# Reading a nanobody interface with a XisI-like protein

The target is the XisI-like fdxN element excision controlling factor protein from Cyanophyceae, and the binder is a 124-residue nanobody. Every structure and binding outcome here comes from a prediction model, and none has been measured.

Target sequence: METLTYKQLIQDIIQNYADKHPQNQPIETQIVFDPQNHHYLLLYVGWEGEKQIYGCPIHVDIKDNKFWIQRDFTEEGIASQLLEAGVSKENIVLGFRSPFNRQFTDFAAS

Starting nanobody: QVKLEESGGGSVQTGGSLRLTCAASGRTSSIVAMGWFRQAPGKEREFVSGILRKFSITGYADSVKGRFTISRDNAKNTVDLQMNSLKPEDTAIYYCAAQRNLRDFEDEEGYDYWGQGTQVTVSS

Residues are numbered sequentially along each chain, without an antibody numbering scheme.

The starting design rests on two helical stretches of the target and their adjoining loops. In CDR1, V32 lies against target A85 and G86. In CDR2, K54 meets target E84, F55 covers target L9, I13 and A85, and I57 leans on target Q8, L9 and D12.

In CDR3, N101 hydrogen-bonds to target S88, while L102 sits against target T5, Y6 and G86, sharing a backbone hydrogen bond with the glycine. R103 contacts target M1. D104 lies beside target T3 and the like-charged E2, and hydrogen-bonds to target L4 and T5.

Each candidate makes substitutions in the template, meaning the best design so far.

## CDR2 and CDR3 against the helices

Problem: What does I57V, which shortens a CDR2 side chain, do to the starting design?

Solution: It is expected to help, and the candidate becomes the template. Valine keeps isoleucine's contacts with target Q8 and D12 but no longer reaches L9. The backbones of binder S56 and T58 gain hydrogen bonds to target D12 and Q8 respectively, although binder N101 loses its bond to target S88. The smaller side chain may let the loop settle closer to the helix.

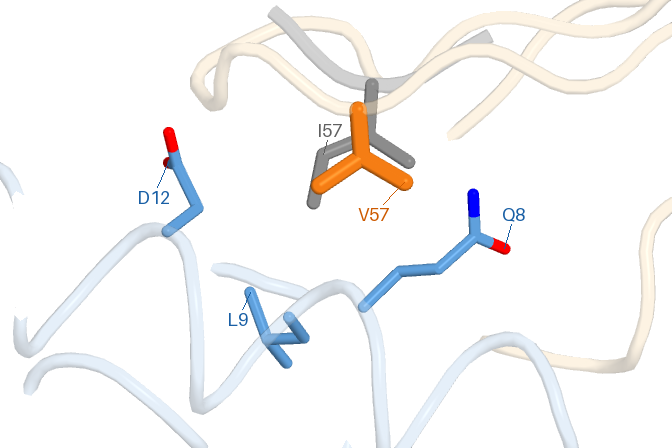
I57V near target Q8, L9 and D12, with the old side chain gray, the new one orange and target residues blue. Dashes in these pictures mark polar contacts in a single prediction; the description keeps to bonds found in a majority of the models.

Problem: How does F55T in CDR2 fare together with R103H in CDR3?

Solution: By the model, this candidate is far less likely to bind, and it has no reliable placement on the target. In the template, F55 spreads across target L9, I13, Q81 and A85, whereas R103 only grazes target T5. Small, polar threonine could hardly cover that largely nonpolar patch, making it the likelier cause.

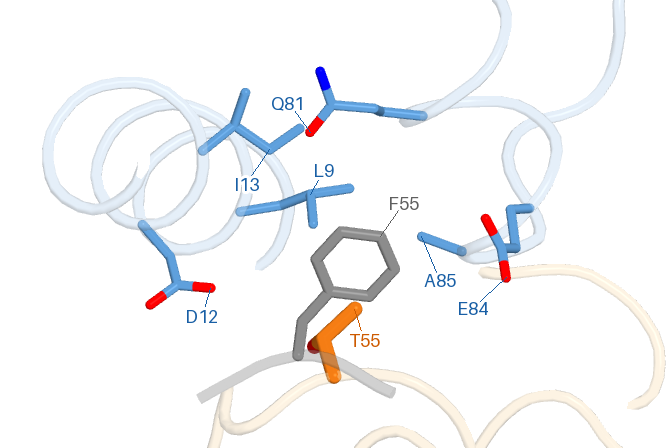
F55T near target L9, I13, Q81 and A85.

Problem: What follows from F55Y in CDR2 paired with L102A in CDR3?

Solution: The pair is expected to hurt badly, and the model cannot settle on a complex. Tyrosine keeps the ring but brings a hydroxyl toward target L9 and I13. Alanine removes most of the leucine side chain, which in the template fits against target T5, Y6, A85 and G86. Either could be responsible.

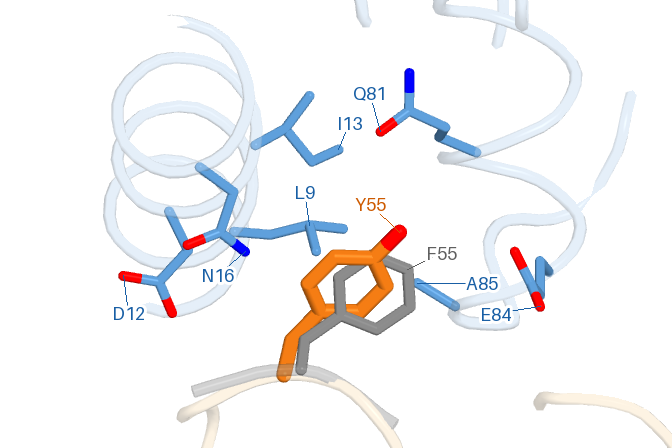
F55Y near target L9, I13, Q81 and A85.

Problem: Suppose CDR3 takes two serines, L102S and D104S. What happens?

Solution: Binding becomes much less likely by the model, with no dependable pose. The template's D104 hydrogen-bonds to target T5, including its backbone, and a shorter, uncharged serine may be unable to do the same. Serine at 102 also gives up leucine's nonpolar bulk, so the two effects cannot be separated.

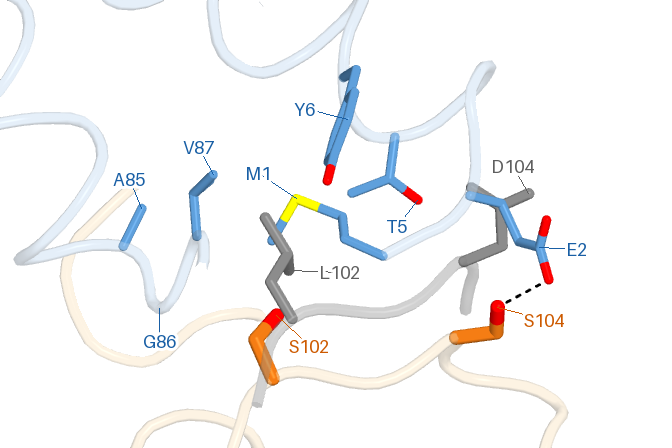
L102S and D104S near target T5, Y6, A85 and G86.

Problem: How does CDR2 respond to L52P with K54R?

Solution: These substitutions are expected to hurt greatly, leaving the binder's position uncertain. L52 only brushes target T5 and L9, but proline restricts the backbone and could distort the loop. K54 forms a salt bridge with target E84 in the template, and arginine preserves the charge with a different shape. Neither is tested alone.

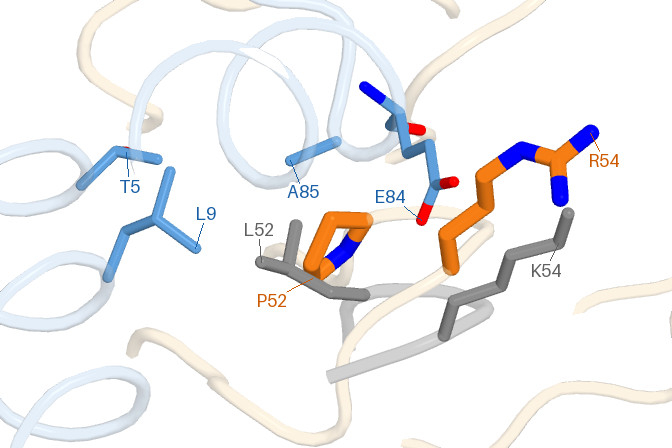
L52P and K54R near target T5, L9, E84 and A85.

## CDR3 around target T5

Problem: What comes of R103A alone, which trims a long, charged CDR3 side chain?

Solution: The model sees essentially no change, so the template stays. Arginine and alanine both make only glancing contact with target T5. The arginine side chain therefore seems to contribute little to this interface.

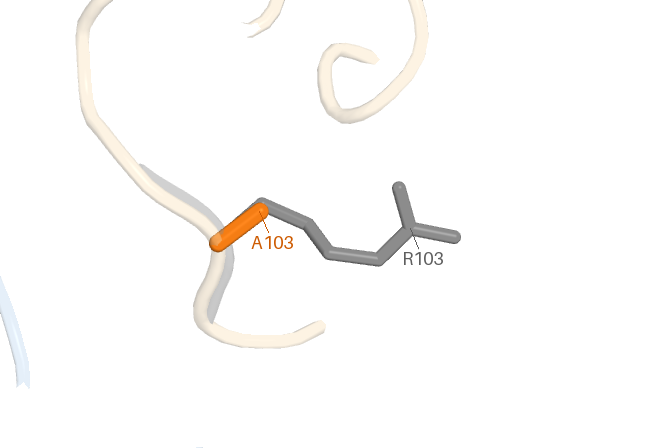
R103A, with no target residue close enough to be drawn.

Problem: And what about L102G alongside R103K in the same loop?

Solution: This candidate is far less likely to bind by the model, which finds no convincing arrangement. Glycine could still offer a backbone hydrogen bond to target G86, but it has no side chain to lay against target T5, Y6 and A85, and it loosens the loop. Since position 103 accepts alanine and lysine keeps its charge, L102G is the stronger suspect.

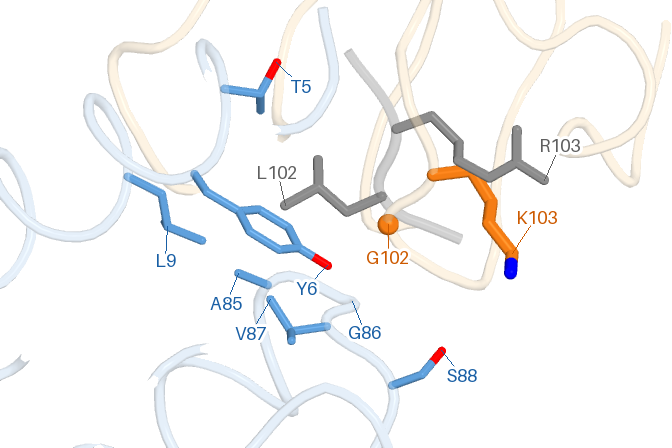
L102G and R103K near target T5, Y6, A85 and G86.

Problem: How does F55Y in CDR2 do with D104M in CDR3?

Solution: A large loss is expected, and no trustworthy pose emerges. Methionine cannot reproduce aspartate's side-chain hydrogen bonding at target T5. Tyrosine's hydroxyl may also fit poorly around target L9 and I13, although both tyrosine candidates carry another substitution that could explain their results.

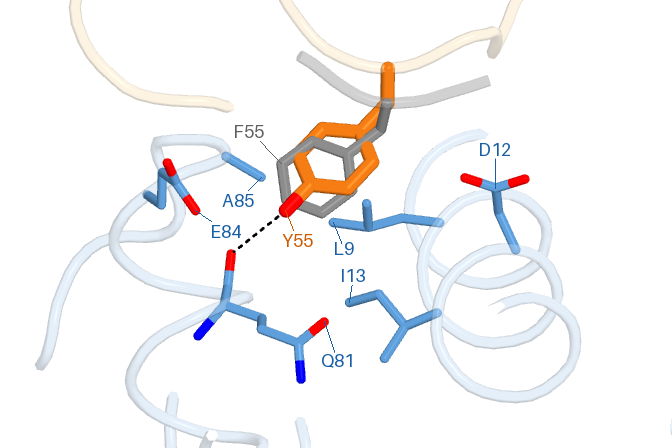
F55Y near target L9, I13, Q81 and A85.

Problem: What is the effect of S29D in CDR1 plus F105L in CDR3?

Solution: By the model, this candidate is more likely to bind, and it becomes the template. F105 scarcely meets target T5, whereas L105 hydrogen-bonds to it through its own backbone, perhaps because a smaller side chain allows a closer approach. Meanwhile binder V57 loses contact with target D12. Position 29 has no stable target contact before or after, so any part it plays is unexplained.

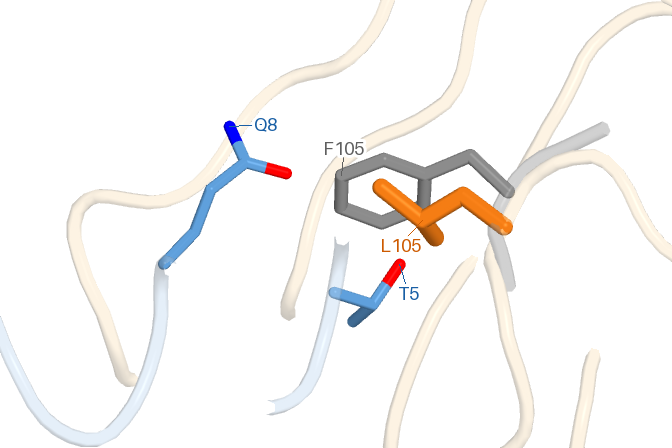
F105L near target T5 and Q8.

Problem: Where does V57T in CDR2, combined with L102F in CDR3, lead?

Solution: It is expected to hurt severely, and the model cannot place the binder with confidence. Threonine is close to valine in shape but adds polarity where V57 rests on target Q8. Phenylalanine is bulkier and stiffer than leucine, and may crowd the space between target Y6 and G86.

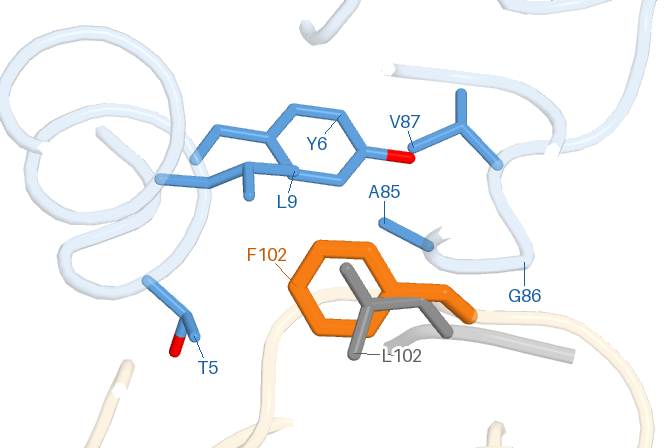
L102F near target T5, Y6, A85 and G86.

## CDR2 around target D12, and its CDR3 partners

Problem: What do S56N in CDR2 and L105M in CDR3 achieve together?

Solution: The model rates binding about as likely as before, and the template is kept. N56 retains the hydrogen bond to target D12, M105 retains the one to target T5, and binder V57 touches target D12 again. Both bonds use the binder's backbone, which may explain why these side chains can be exchanged.

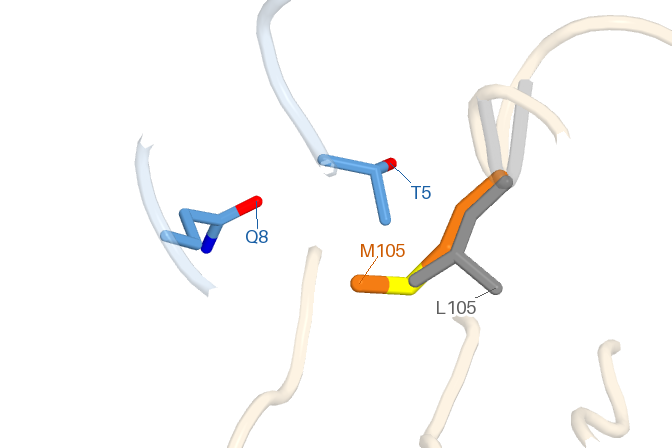
L105M near target T5 and Q8.

Problem: How does S56D in CDR2 work out with L102F in CDR3?

Solution: The candidate is much less likely to bind by the model, and its pose is unresolved. Where S56 makes a backbone hydrogen bond to target D12, aspartate would put one negative charge beside another. Phenylalanine may again be too large near target Y6 and G86, though it is never tested alone.

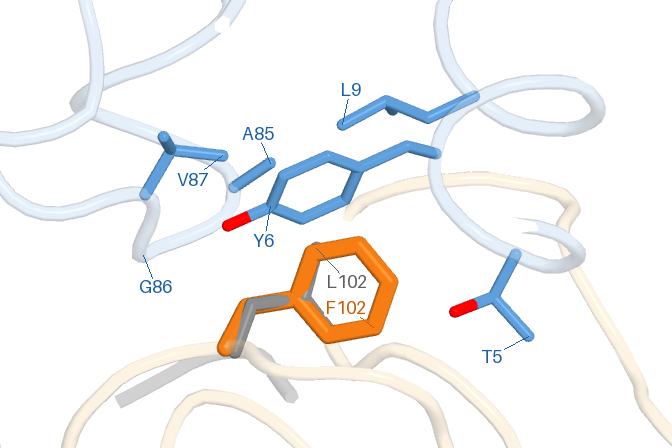
L102F near target T5, Y6, A85 and G86.

Problem: What if F55A shrinks a CDR2 side chain while D104Y enlarges one in CDR3?

Solution: The combination is expected to do great harm, with no credible complex. Alanine would uncover much of the surface that F55 occupies in this template: target L9, I13, Q81, E84 and A85. D104 now lies against target T3, where a large ring may be hard to accommodate.

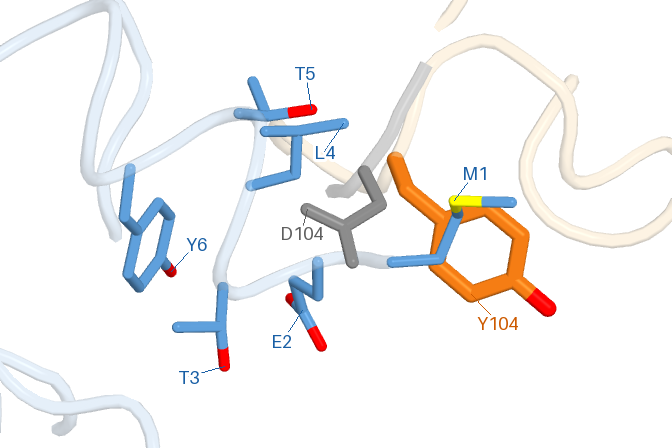
D104Y near target T3, L4 and T5.

Problem: What is the outcome of two histidines, F55H in CDR2 and R103H in CDR3?

Solution: The model makes this candidate less likely to bind, though it still finds a pose. H55 keeps target L9 and I13 and adds a hydrogen bond to D12, but gives up Q81, E84 and A85. Binder L102 also loses target A85, while H103, like arginine, just skims target T5. The new polar bond apparently fails to repay the lost packing across the helices.

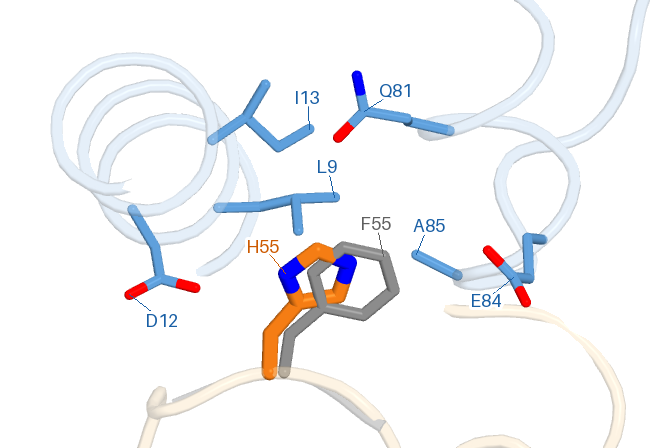
F55H near target L9, D12, I13 and A85.

Problem: How does F55M in CDR2 perform with D104K in CDR3?

Solution: Both together are expected to hurt heavily, and the binder has no clear seat. Methionine is nonpolar but lacks the flat, rigid face that F55 presents to target L9, I13 and A85. Lysine reverses the charge beside target T3, near the start of a helix, where a negative residue is generally more welcome.

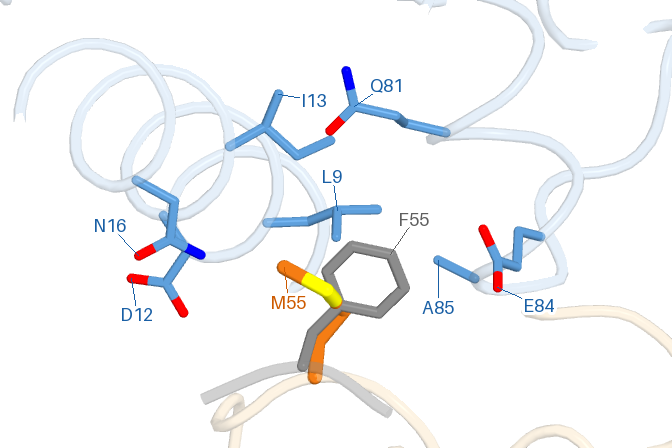
F55M near target L9, I13, Q81 and A85.

Problem: What results from S56P in CDR2 with N101T in CDR3?

Solution: The pair is expected to help, and the candidate becomes the template. Proline has no backbone NH to donate, and the hydrogen bond to target D12 gives way to packing against that residue. T101, like the asparagine it replaces, sits at the fringe of target G86 and S88. Proline may hold CDR2 in a suitable shape, but the credit cannot be assigned to either substitution.

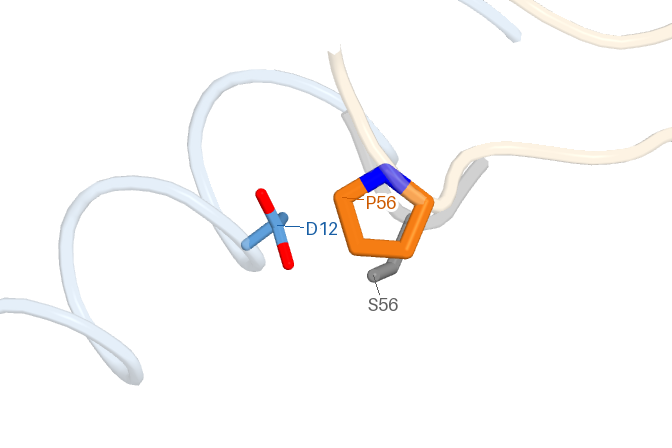
S56P near target D12.

Problem: What happens when neighboring CDR2 positions take P56I and V57S?

Solution: By the model, the candidate is far less likely to bind, so the template stands. I56 still rests on target D12, and S57 hydrogen-bonds to that aspartate, including through its backbone, but valine's contact with target Q8 disappears. Losing that packing or proline's rigidity may outweigh the new bonds, though the contacts alone do not explain so large a drop.

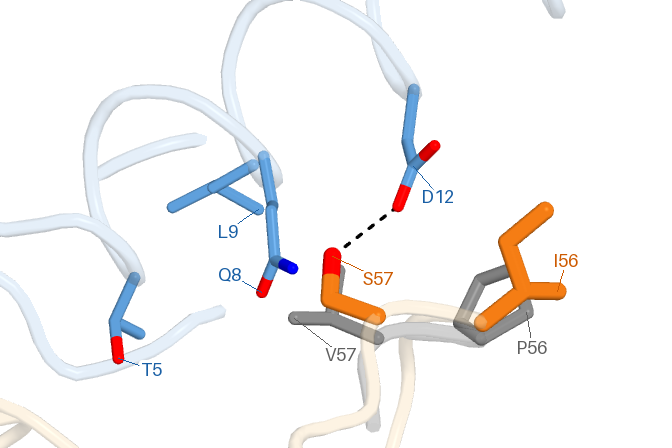
P56I and V57S near target Q8, L9 and D12.

## What this target wants

The best design carries S29D, S56P, I57V, N101T and F105L. By the model, it is far more likely to bind than the starting design, and its interface is predicted with confidence.

Final nanobody: QVKLEESGGGSVQTGGSLRLTCAASGRTDSIVAMGWFRQAPGKEREFVSGILRKFPVTGYADSVKGRFTISRDNAKNTVDLQMNSLKPEDTAIYYCAAQRTLRDLEDEEGYDYWGQGTQVTVSS

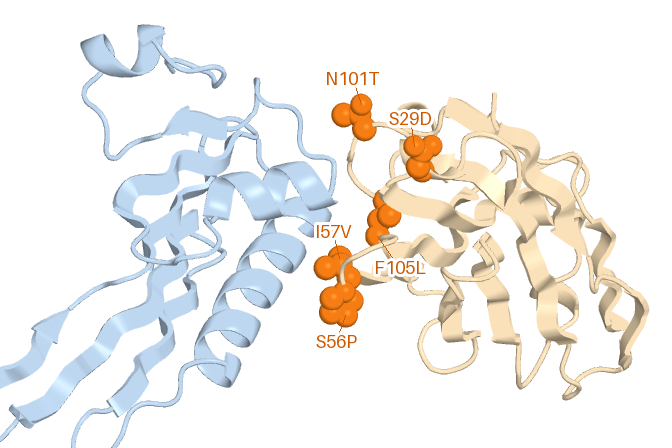
The final complex, with the target pale blue, the binder pale orange and side chains that differ from the start shown as orange spheres.

The predictions favor two nonpolar anchors. Binder F55 lays an aromatic ring across target L9, I13, Q81, E84 and A85. Binder L102 fits a medium-sized aliphatic side chain against target T5, Y6 and A85 through V87, and pairs its backbone with G86. Every candidate that replaces either anchor is expected to hurt, although each also carries a second substitution.

Around these, the favored design keeps binder V32 on target A85 and G86, a positive K54 bridging to target E84, and a short, acidic D104 that hydrogen-bonds to target T5. Compact P56 and V57 rest on target D12 and Q8, while the backbones of binder T58 and L105 bond to target Q8 and T5. Position 103 tolerates alanine, and positions 56 and 105 accept some variation.

The predictions argue against shrinking or enlarging the anchors, replacing D104, or trading nonpolar packing in CDR2 for extra hydrogen bonds to target D12.